Mutational analysis of a minibinder against a flavodoxin domain

The target is a flavodoxin domain-containing protein from Puia dinghuensis.

Target sequence: MVKQYYLNNKIKQDMNGVLIYKSRYGTTQQYTEWIGKALDLRLHDPDGVSQQELAAYDFLVIGTPVYFDKMLMRDWLYQHKAFLQQKQVFLFVVCLASPYERAKQDQIINNNVPEGLIDPEHIFFLPGKPVIPSIITPCKSDVIQEVNIVTLVITIKKMVAEATEL

Starting minibinder, the first baseline: MTKEEKEKLIKLAYNNAHSGVYIGLDKILDLVKLITGDEAVIEKARELSMETLDAANEVLVKIKDELIEKVYS

Here is the predicted structure of the unmutated complex.
């Protein structure tokens, strides 16, 4: 029976994840909605979820913008450091300026993420808003695009698939 | 231009203005860090920069929303 087959797959205890994010001007929320849909994750504001609730999840995806070298989620990461060290953690950072410059990425990580807390391969930088668009020049594609999440989504799906197959 | 094209241009103009304010403030903050190296001064400048960006965004959103409303009126 199709229903029973589907229920049996749920019983096999696939990895469960949750997405926790802060957003100030809407861009991080947009990425959060795309990622959450692609990975079938519940979304939480950090103030609306307890650490006890988070303990039930196998992995966490954390979303934050950075402004003036400070992540909105910085204090939350430090406050929950001991708990997060016990979990698989993924981080995406929404940047208004220079999202792809490695030196800037390293500076942001060093200033905001407790040392050793998150695997560098699990940290993803996403573009926030156009840097220098001209409204006179013919329209360019919006910098904030759903395709920007693909590497993050594939990375997490590979981890989940590998855990399930064993 | 169609109404949809006008709306797209208004949203792009908003994004550009917001980015421009941020970039200008961020460059000033870089100078504060370089010249002073004083963490208390840097933190105060960051707080003021964030307050300025918030205030600018509030005005820019109002302008954007009023322009879009005019396009579809």
């Amino acid at each position: 029976m199709v229903k029973q087959y589907y229920l049996n797959n749920k019983i096999k205890q696939d990895m469960n994840g949750v997405l926790i994010y802060k957003s100030r001007y809407g861009t991080t929320q947009q990425y959060t909605e795309w990622i959450g849909k692609a990975l079938d994750l519940r979304l939480h504001d950090p103030d609306g979820v307890s650490q006890q609730e988070l303990a039930a999840y196998d992995f966490l995806v954390i979303g934050t913008p950075v402004y003036f070298d400070k992540m909105l989620m910085r204090d939350w990461l430090y406050q929950h450091k001991a708990f997060l060290q016990q979990k698989q953690v993924f981080l995406f950072v929404v940047c208004l300026a220079s999202p792809y410059e490695r030196a800037k990425q390293d500076q942001i990580i060093n200033n905001n993420v407790p040392e050793g807390l998150i695997d560098p391969e699990h940290i993803f930088f996403l573009p926030g808003k156009p840097v220098i668009p001209s409204i006179i020049t013919p329209c360019k594609s919006d910098v904030i695009q759903e395709v920007n999440i693909v590497t993050l989504v594939i990375t997490i799906k590979k981890m989940v698939a590998e855990a399930t197959e064993l | 231009m169609t109404k949809e094209e006008k709306e797209k241009l208004i949203k792009l103009a908003y994004n550009n203005a917001h980015s421009g304010v941020y970039i200008g403030l961020d460059k000033i903050l870089d100078l504060v860090k370089l010249i002073t190296g004083d963490e208390a001064v840097i933190e105060k400048a960051r707080e003021l920069s964030m307050e300025t960006l918030d205030a600018a965004n509030e005005v820019l959103v109002k302008i954007k929303d009023e322009l879009i409303e005019k396009v579809y009126s």

Every statement about binding made here rests on computed structure predictions, not on laboratory measurement.

1. The first mutant carries the mutation p.Asp54Glu in helix 2 of the binder, and its predicted binding is reduced. In the baseline, Asp54 forms a salt bridge with the target's Arg24 and a hydrogen bond to the target's Tyr25. Glu54 keeps the salt bridge and also packs against Arg24, but the hydrogen bond to Tyr25 is gone. Elsewhere, the binder's His18 no longer packs on the target's Lys129, nor Met50 on Arg24. The charge is preserved, so the extra length of glutamate is the likelier problem, perhaps because it suits Arg24 but not Tyr25. The baseline is unchanged.

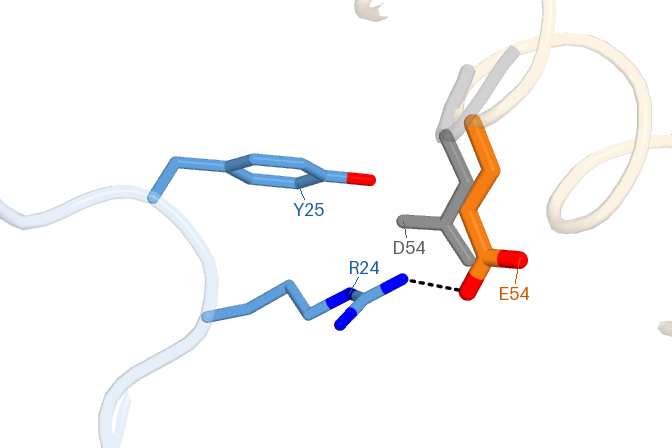
Close-up of p.Asp54Glu with the target's Arg24 and Tyr25; the old side chain is gray, the new one orange and the target's residues blue. The close-ups each come from a single predicted structure, whose polar contacts are dashed; the text follows the consensus of the predictions, so the two can differ.

2. The mutation p.Leu25Asp, in helix 1 of the binder, is predicted to be severely harmful. Leu25 packs on the target's Phe68 in the baseline. With Asp25 the prediction no longer settles on a trustworthy placement of the binder, so there are no new contacts to interpret. A plausible reason is that a charged, polar side chain replaces a greasy one facing an aromatic ring, where it has no evident partner. The mutation is not carried forward.

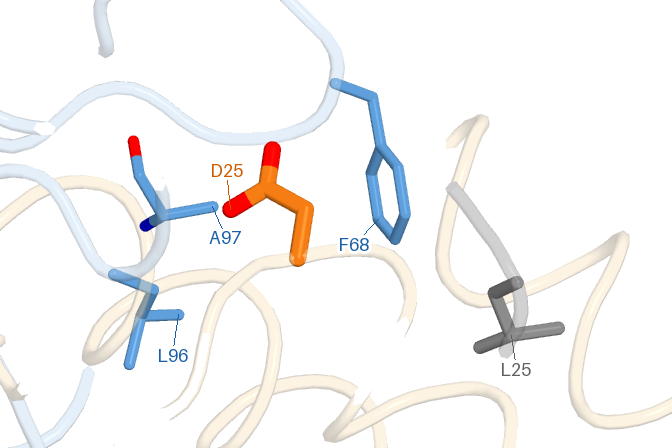
Close-up of p.Leu25Asp, with the mutant laid onto the earlier design's pose, and the target's Phe68, Leu96 and Ala97.

3. The next mutant returns to position 54 with p.Asp54Tyr, and the predicted effect is negative. Both polar contacts of Asp54, the salt bridge with the target's Arg24 and the hydrogen bond to its Tyr25, disappear, and Tyr54 makes only slight contact with these two residues. In addition, the binder's Asp26 now lies near the target's Asp69, which puts two negative charges close together. The loss of the acid's charge opposite Arg24 probably accounts for at least part of the result. The baseline keeps Asp54.

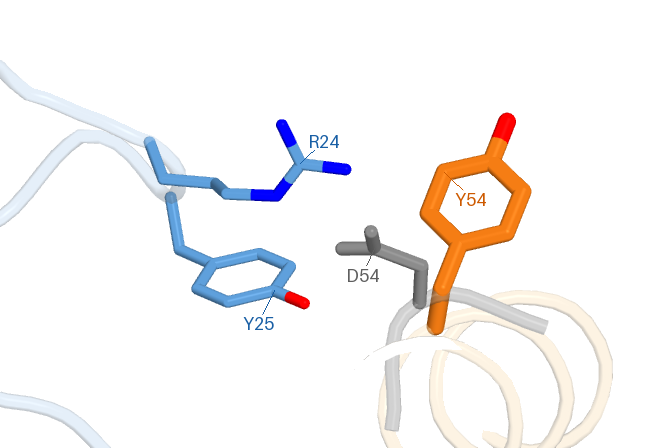
Close-up of p.Asp54Tyr with the target's Arg24 and Tyr25.

4. A third replacement at this position, p.Asp54Thr, is also expected to reduce affinity. Thr54 forms a hydrogen bond to the target's Arg24, but being uncharged it cannot form the salt bridge, and the bond to the target's Tyr25 is lost. Several contacts shift elsewhere. The binder's His18 loses its packing on Lys129, Ser19 its hydrogen bond to the backbone of Pro130, and Leu53 its packing on Tyr25. Asp30 gains a salt bridge with the target's Lys104, while Asp26 and Lys33 come near target residues of their own charge, Asp69 and Lys104. The single new salt bridge does not appear to compensate. Asp54 again stays in the baseline.

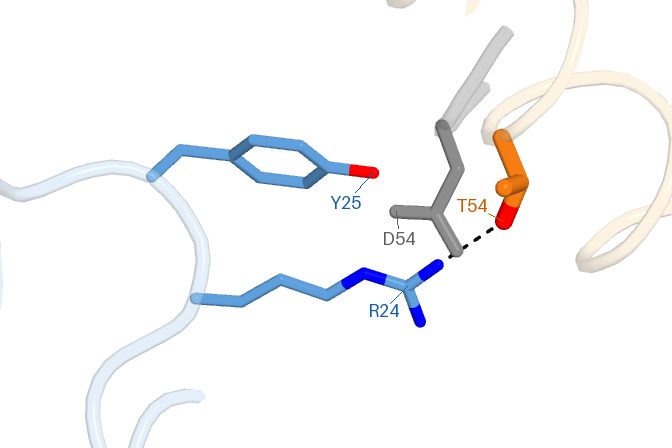
Close-up of p.Asp54Thr with the target's Arg24 and Tyr25.

5. In helix 2, the mutation p.Met50Tyr gives reduced predicted binding. Met50 packs on four residues of the target: Arg24, Tyr25, Tyr67 and Phe68. Tyr50 still packs on three of them but loses Tyr25. The binder's Leu9 gains packing on the target's Pro138, and Asp26 moves near the like-charged Asp69. The bulkier, more rigid aromatic side chain may fit less well among these residues than the flexible methionine, though the changes at Leu9 and Asp26 make the cause uncertain. Met50 is retained.

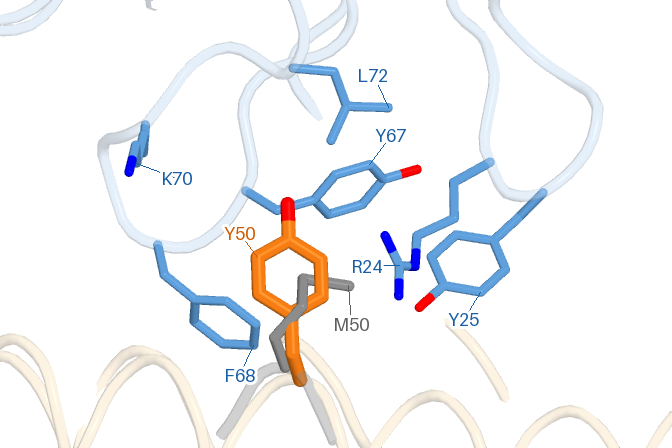
Close-up of p.Met50Tyr with the target's Arg24, Tyr25, Tyr67, Phe68, Lys70 and Leu72.

6. The mutation p.Asp26Lys, in helix 1, is predicted to be helpful. Asp26 packs on the target's Phe68 in the baseline. Lys26 keeps that packing and adds a salt bridge with the target's Asp69. The natural inference is one of charge: a positive side chain suits a site beside an acidic residue better than a negative one does. This mutant becomes the new baseline, and Lys26 is present in all that follows.

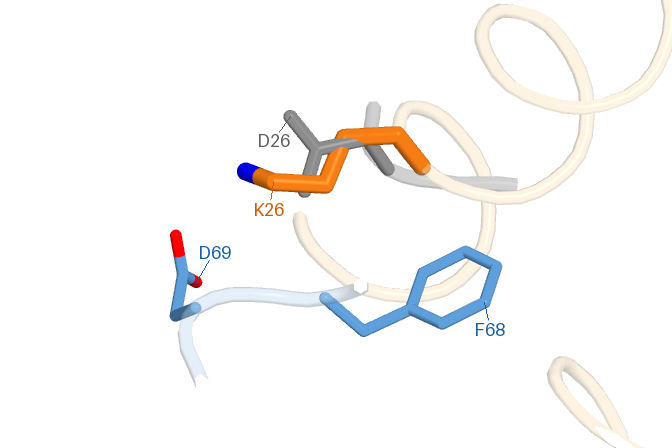
Close-up of p.Asp26Lys with the target's Phe68 and Asp69.

7. Against this new baseline, p.Tyr14Val in helix 1 is predicted to be harmful. Tyr14 packs on the target's Lys129, whereas Val14 has no lasting contact with the target. Two neighbours in the same helix also lose ground: Asn15 no longer packs on the target's Pro130, and His18 no longer packs on Lys129. Valine is probably too small to replace the broad tyrosine ring over the lysine. Tyr14 remains in the baseline.

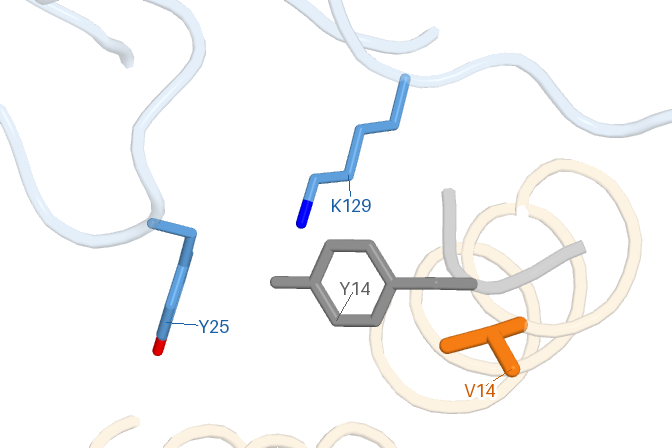
Close-up of p.Tyr14Val with the target's Tyr25 and Lys129.

8. With p.Leu12Glu, also in helix 1, predicted binding is essentially unchanged. Leu12 has only marginal contact with the target's Pro130, Cys139 and Ser141, so little is given up by replacing it. Glu12 sits near the target's Asp142, and two negative charges in proximity would normally be unfavourable. The prediction shows no clear cost, and the contacts do not say why. The mutation is not adopted.

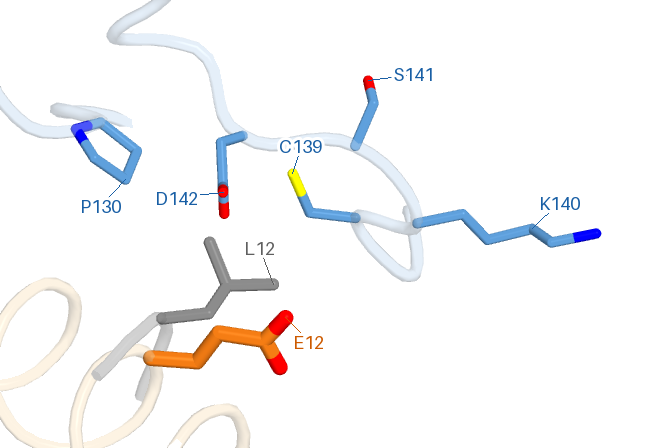
Close-up of p.Leu12Glu with the target's Pro130, Cys139, Lys140, Ser141 and Asp142.

9. A second mutation at position 25, p.Leu25Pro, is expected to reduce affinity greatly. Once more the packing of Leu25 on the target's Phe68 is replaced by a model with no dependable binding arrangement. Proline is not charged, so the explanation offered for aspartate cannot apply in full. Proline is, however, well known to disrupt helices, and this residue lies within helix 1, so damage to the helix itself is a reasonable inference. Leu25 is kept.

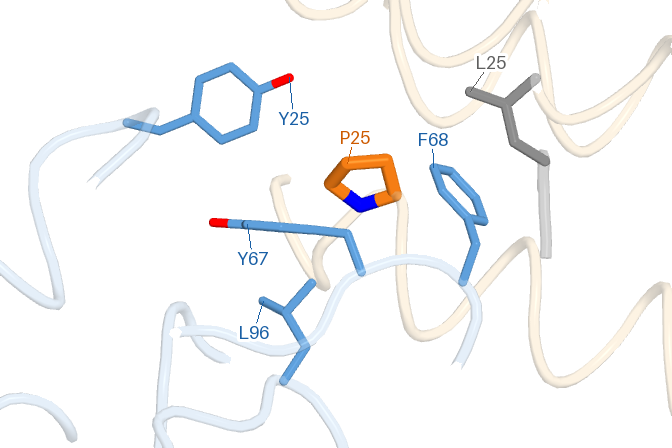
Close-up of p.Leu25Pro, with the mutant laid onto the earlier design's pose, and the target's Tyr25, Tyr67, Phe68 and Leu96.

10. The mutation p.Gly20Lys, in helix 1, improves predicted binding. Gly20 has no side chain to offer and makes no lasting contact with the target. Lys20 packs on the target's Val131 and forms a hydrogen bond to the backbone of its Ile132. The binder's Asn15 also gains a hydrogen bond to the target's Lys129. The likely benefit is simply that a long side chain reaches a part of the target that glycine leaves untouched. The mutant becomes the baseline, which now carries both Lys26 and Lys20.

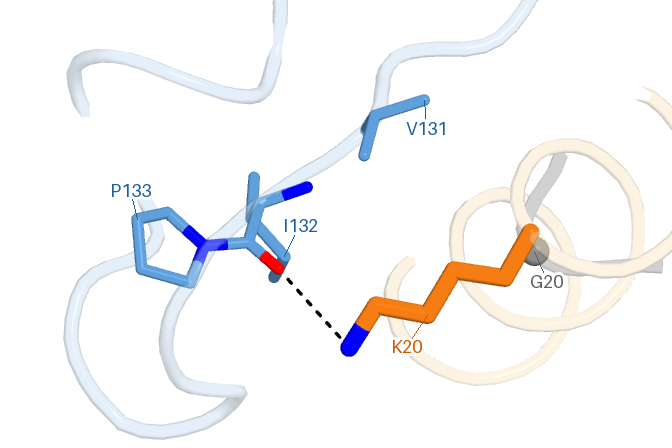
Close-up of p.Gly20Lys with the target's Val131, Ile132 and Pro133.

11. For p.Leu31Ala, in the binder, the predicted effect is neutral. Neither Leu31 nor Ala31 has a steady contact with the target, and no other contact changes. Shortening a side chain that does not take part in the interface would be expected to matter little, which agrees with the result. The baseline keeps Leu31.

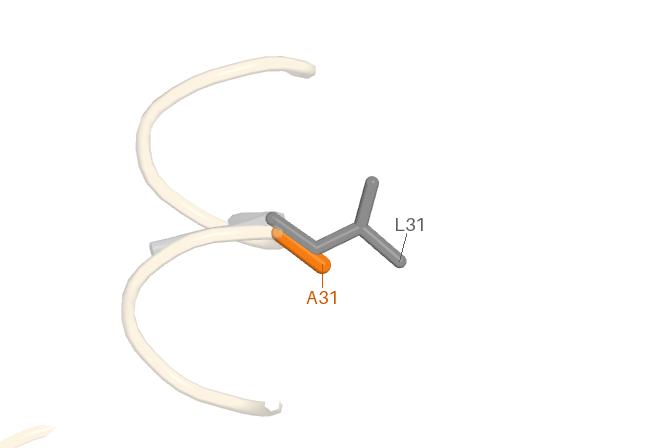
Close-up of p.Leu31Ala; no target residue is close enough to be drawn.

12. In helix 2, p.Arg46Lys is predicted to be harmful, although it preserves the positive charge. Arg46 forms a hydrogen bond to the backbone of the target's Phe68 and packs on both Phe68 and Lys70. Lys46 retains only a faint contact with Phe68. Other contacts go as well: the binder's Lys26 loses its salt bridge with Asp69, and Leu53 its packing on Phe68, while Asp30 is no longer near the like-charged Asp69. Charge alone evidently does not suffice here, and the larger polar head of arginine is probably what lysine fails to replace. Arg46 stays.

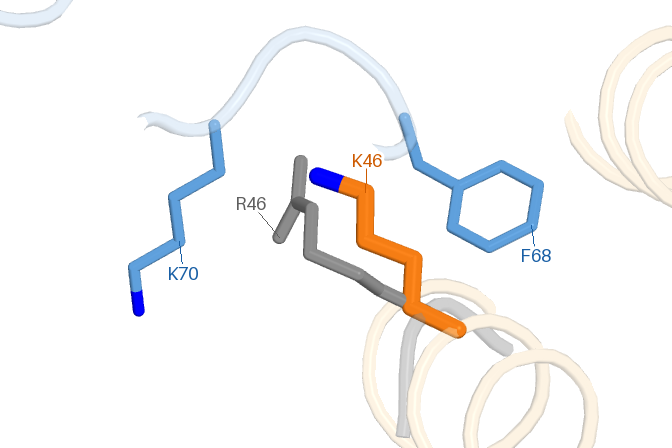
Close-up of p.Arg46Lys with the target's Phe68 and Lys70.

13. Predicted binding is also reduced by p.Tyr22Ile in helix 1. Tyr22 packs on the target's Tyr67, Phe68 and Leu96, and forms a hydrogen bond to the backbone of Phe68. Ile22 still packs on Tyr67 and Leu96 but loses both contacts with Phe68. The binder's Tyr14 also stops packing on Lys129, and Asp30 moves out of the neighbourhood of Asp69. Isoleucine is hydrophobic but has neither an aromatic ring nor a polar group, so it can supply only part of what tyrosine provides. The baseline is retained.

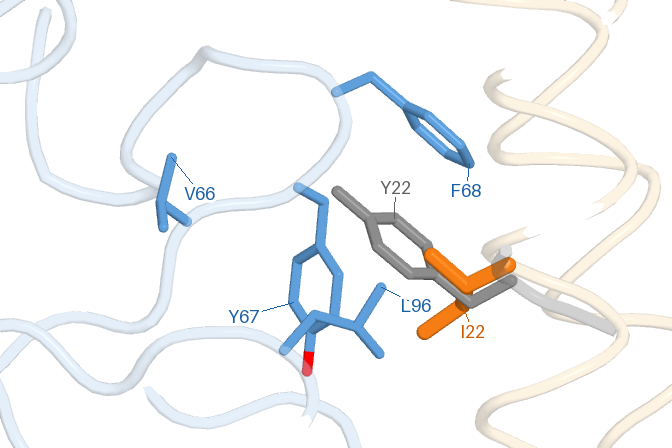
Close-up of p.Tyr22Ile with the target's Val66, Tyr67, Phe68 and Leu96.

14. The mutation p.Leu9Gln, near the start of helix 1, is predicted to be harmless, with no real gain or loss. Leu9 has a marginal contact with the target's Ile135, and Gln9 an equally marginal one with Cys139. Such weak contacts suggest that this position has little influence on the interface, whether its side chain is greasy or polar. Leu9 is kept.

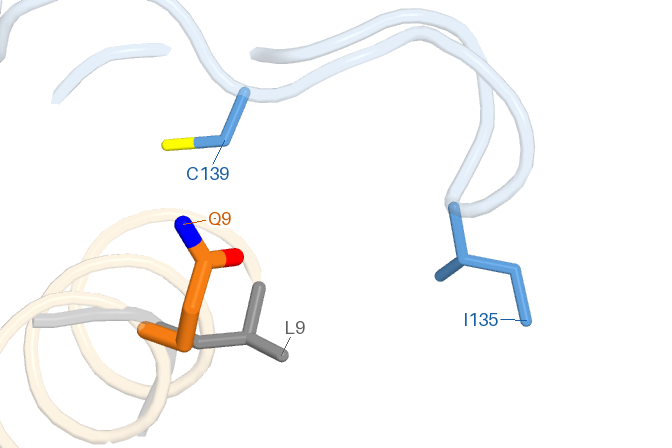
Close-up of p.Leu9Gln with the target's Ile135 and Cys139.

15. At the same position, p.Leu9Phe likewise leaves predicted binding about where it was. Here there is a visible gain, since Phe9 packs on the target's Pro138 where Leu9 only grazes Ile135. The added contact brings no clear benefit, and the model does not show why. The baseline does not change.

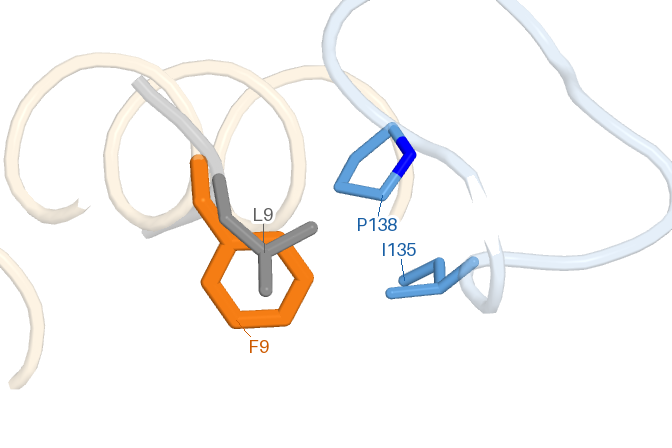
Close-up of p.Leu9Phe with the target's Ile135 and Pro138.

16. A large loss of affinity is predicted for p.His18Asn in helix 1. His18 packs on the target's Tyr25 and Lys129, whereas Asn18 has only slight contact with either. The binder's Tyr14 loses its packing on Lys129 at the same time. Asparagine is polar but smaller and lacks a ring, so it probably leaves the space between these target residues poorly filled. His18 remains in the baseline.

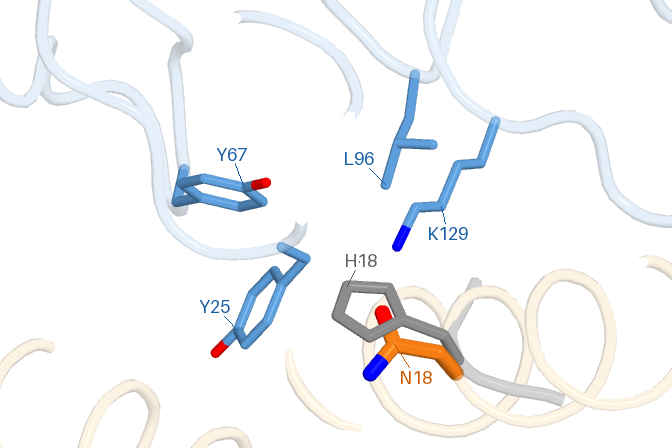
Close-up of p.His18Asn with the target's Tyr25, Tyr67, Leu96 and Lys129.

17. The mutation p.Leu29Phe, in helix 1, is expected to enhance affinity. Both Leu29 and Phe29 pack on the target's Phe68, so the partner is the same, and the binder's Leu53 even loses its own packing on that residue. A larger aromatic side chain against an aromatic partner may account for the gain, but the listed contacts do not demonstrate it. This mutant becomes the baseline, carrying Lys26, Lys20 and Phe29.

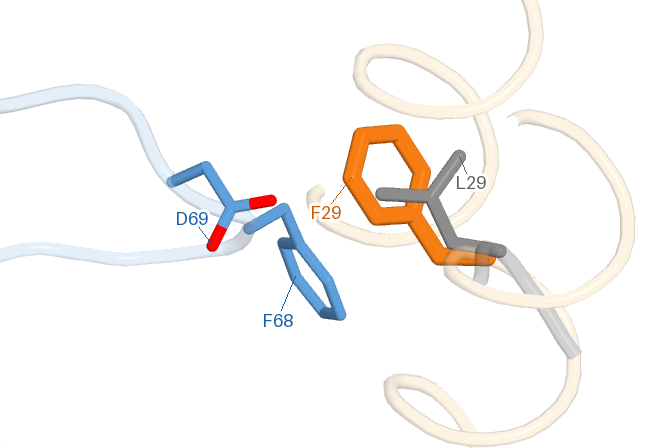
Close-up of p.Leu29Phe with the target's Phe68 and Asp69.

18. With p.Ile23Lys, in helix 1, no meaningful change in binding is predicted. Ile23 packs on the target's Val131, and Lys23 does the same. The binder's Lys20 loses its hydrogen bond to the backbone of Ile132, yet this carries no clear penalty. The packing that persists may explain why the exchange is tolerated. Ile23 is retained.

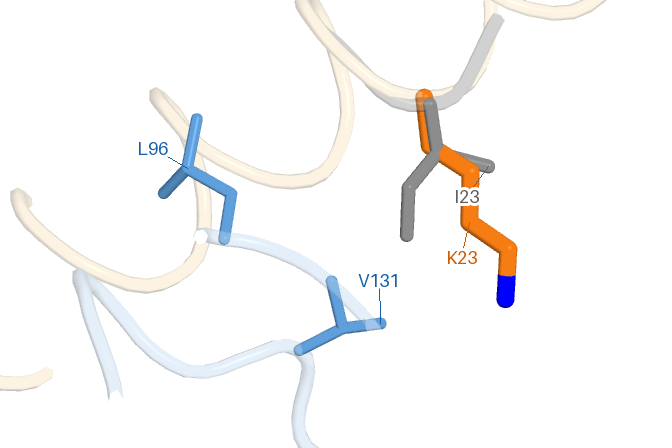
Close-up of p.Ile23Lys with the target's Leu96 and Val131.

The overall best design is therefore the baseline with p.Asp26Lys, p.Gly20Lys and p.Leu29Phe, and its predicted binding is much improved over the starting design.

Final design sequence: MTKEEKEKLIKLAYNNAHSKVYIGLKKIFDLVKLITGDEAVIEKARELSMETLDAANEVLVKIKDELIEKVYS

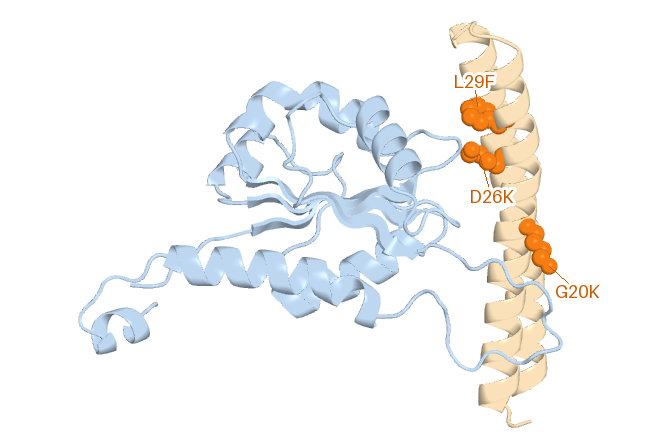
The whole final complex, with the target in pale blue, the binder in pale orange, and the side chains that differ from the start as orange spheres.

Taken together, the predictions favor a binder that surrounds the target's Phe68 with hydrophobic and aromatic side chains. Position 25 calls for a hydrophobic residue compatible with a helix; both aspartate and proline there are predicted to be very damaging. Phenylalanine is favored over leucine at position 29, tyrosine over isoleucine at 22, and methionine over tyrosine at 50, so a larger ring is not always the better choice.

Around this centre, charge and shape both matter. Lysine at position 26 suits the target's Asp69. Position 54 favors aspartate, which pairs with both Arg24 and Tyr25; glutamate, tyrosine and threonine each lose the bond to Tyr25, and all are predicted to be worse. Position 46 favors arginine, not merely any positive residue. Near the target's Lys129, the ring-bearing Tyr14 and His18 are preferred to the smaller valine and asparagine tried in their places. Lysine at position 20 makes use of the neighbouring Val131 and Ile132, although the mutant at position 23 suggests that its hydrogen bond is not essential.

Positions 9, 12, 23 and 31 tolerate the changes tried and may be the freer places for adjusting other properties. What the predictions advise against is a charge buried against Phe68 without a partner, a proline within the contacting helix, and the trimming of side chains that already pack well.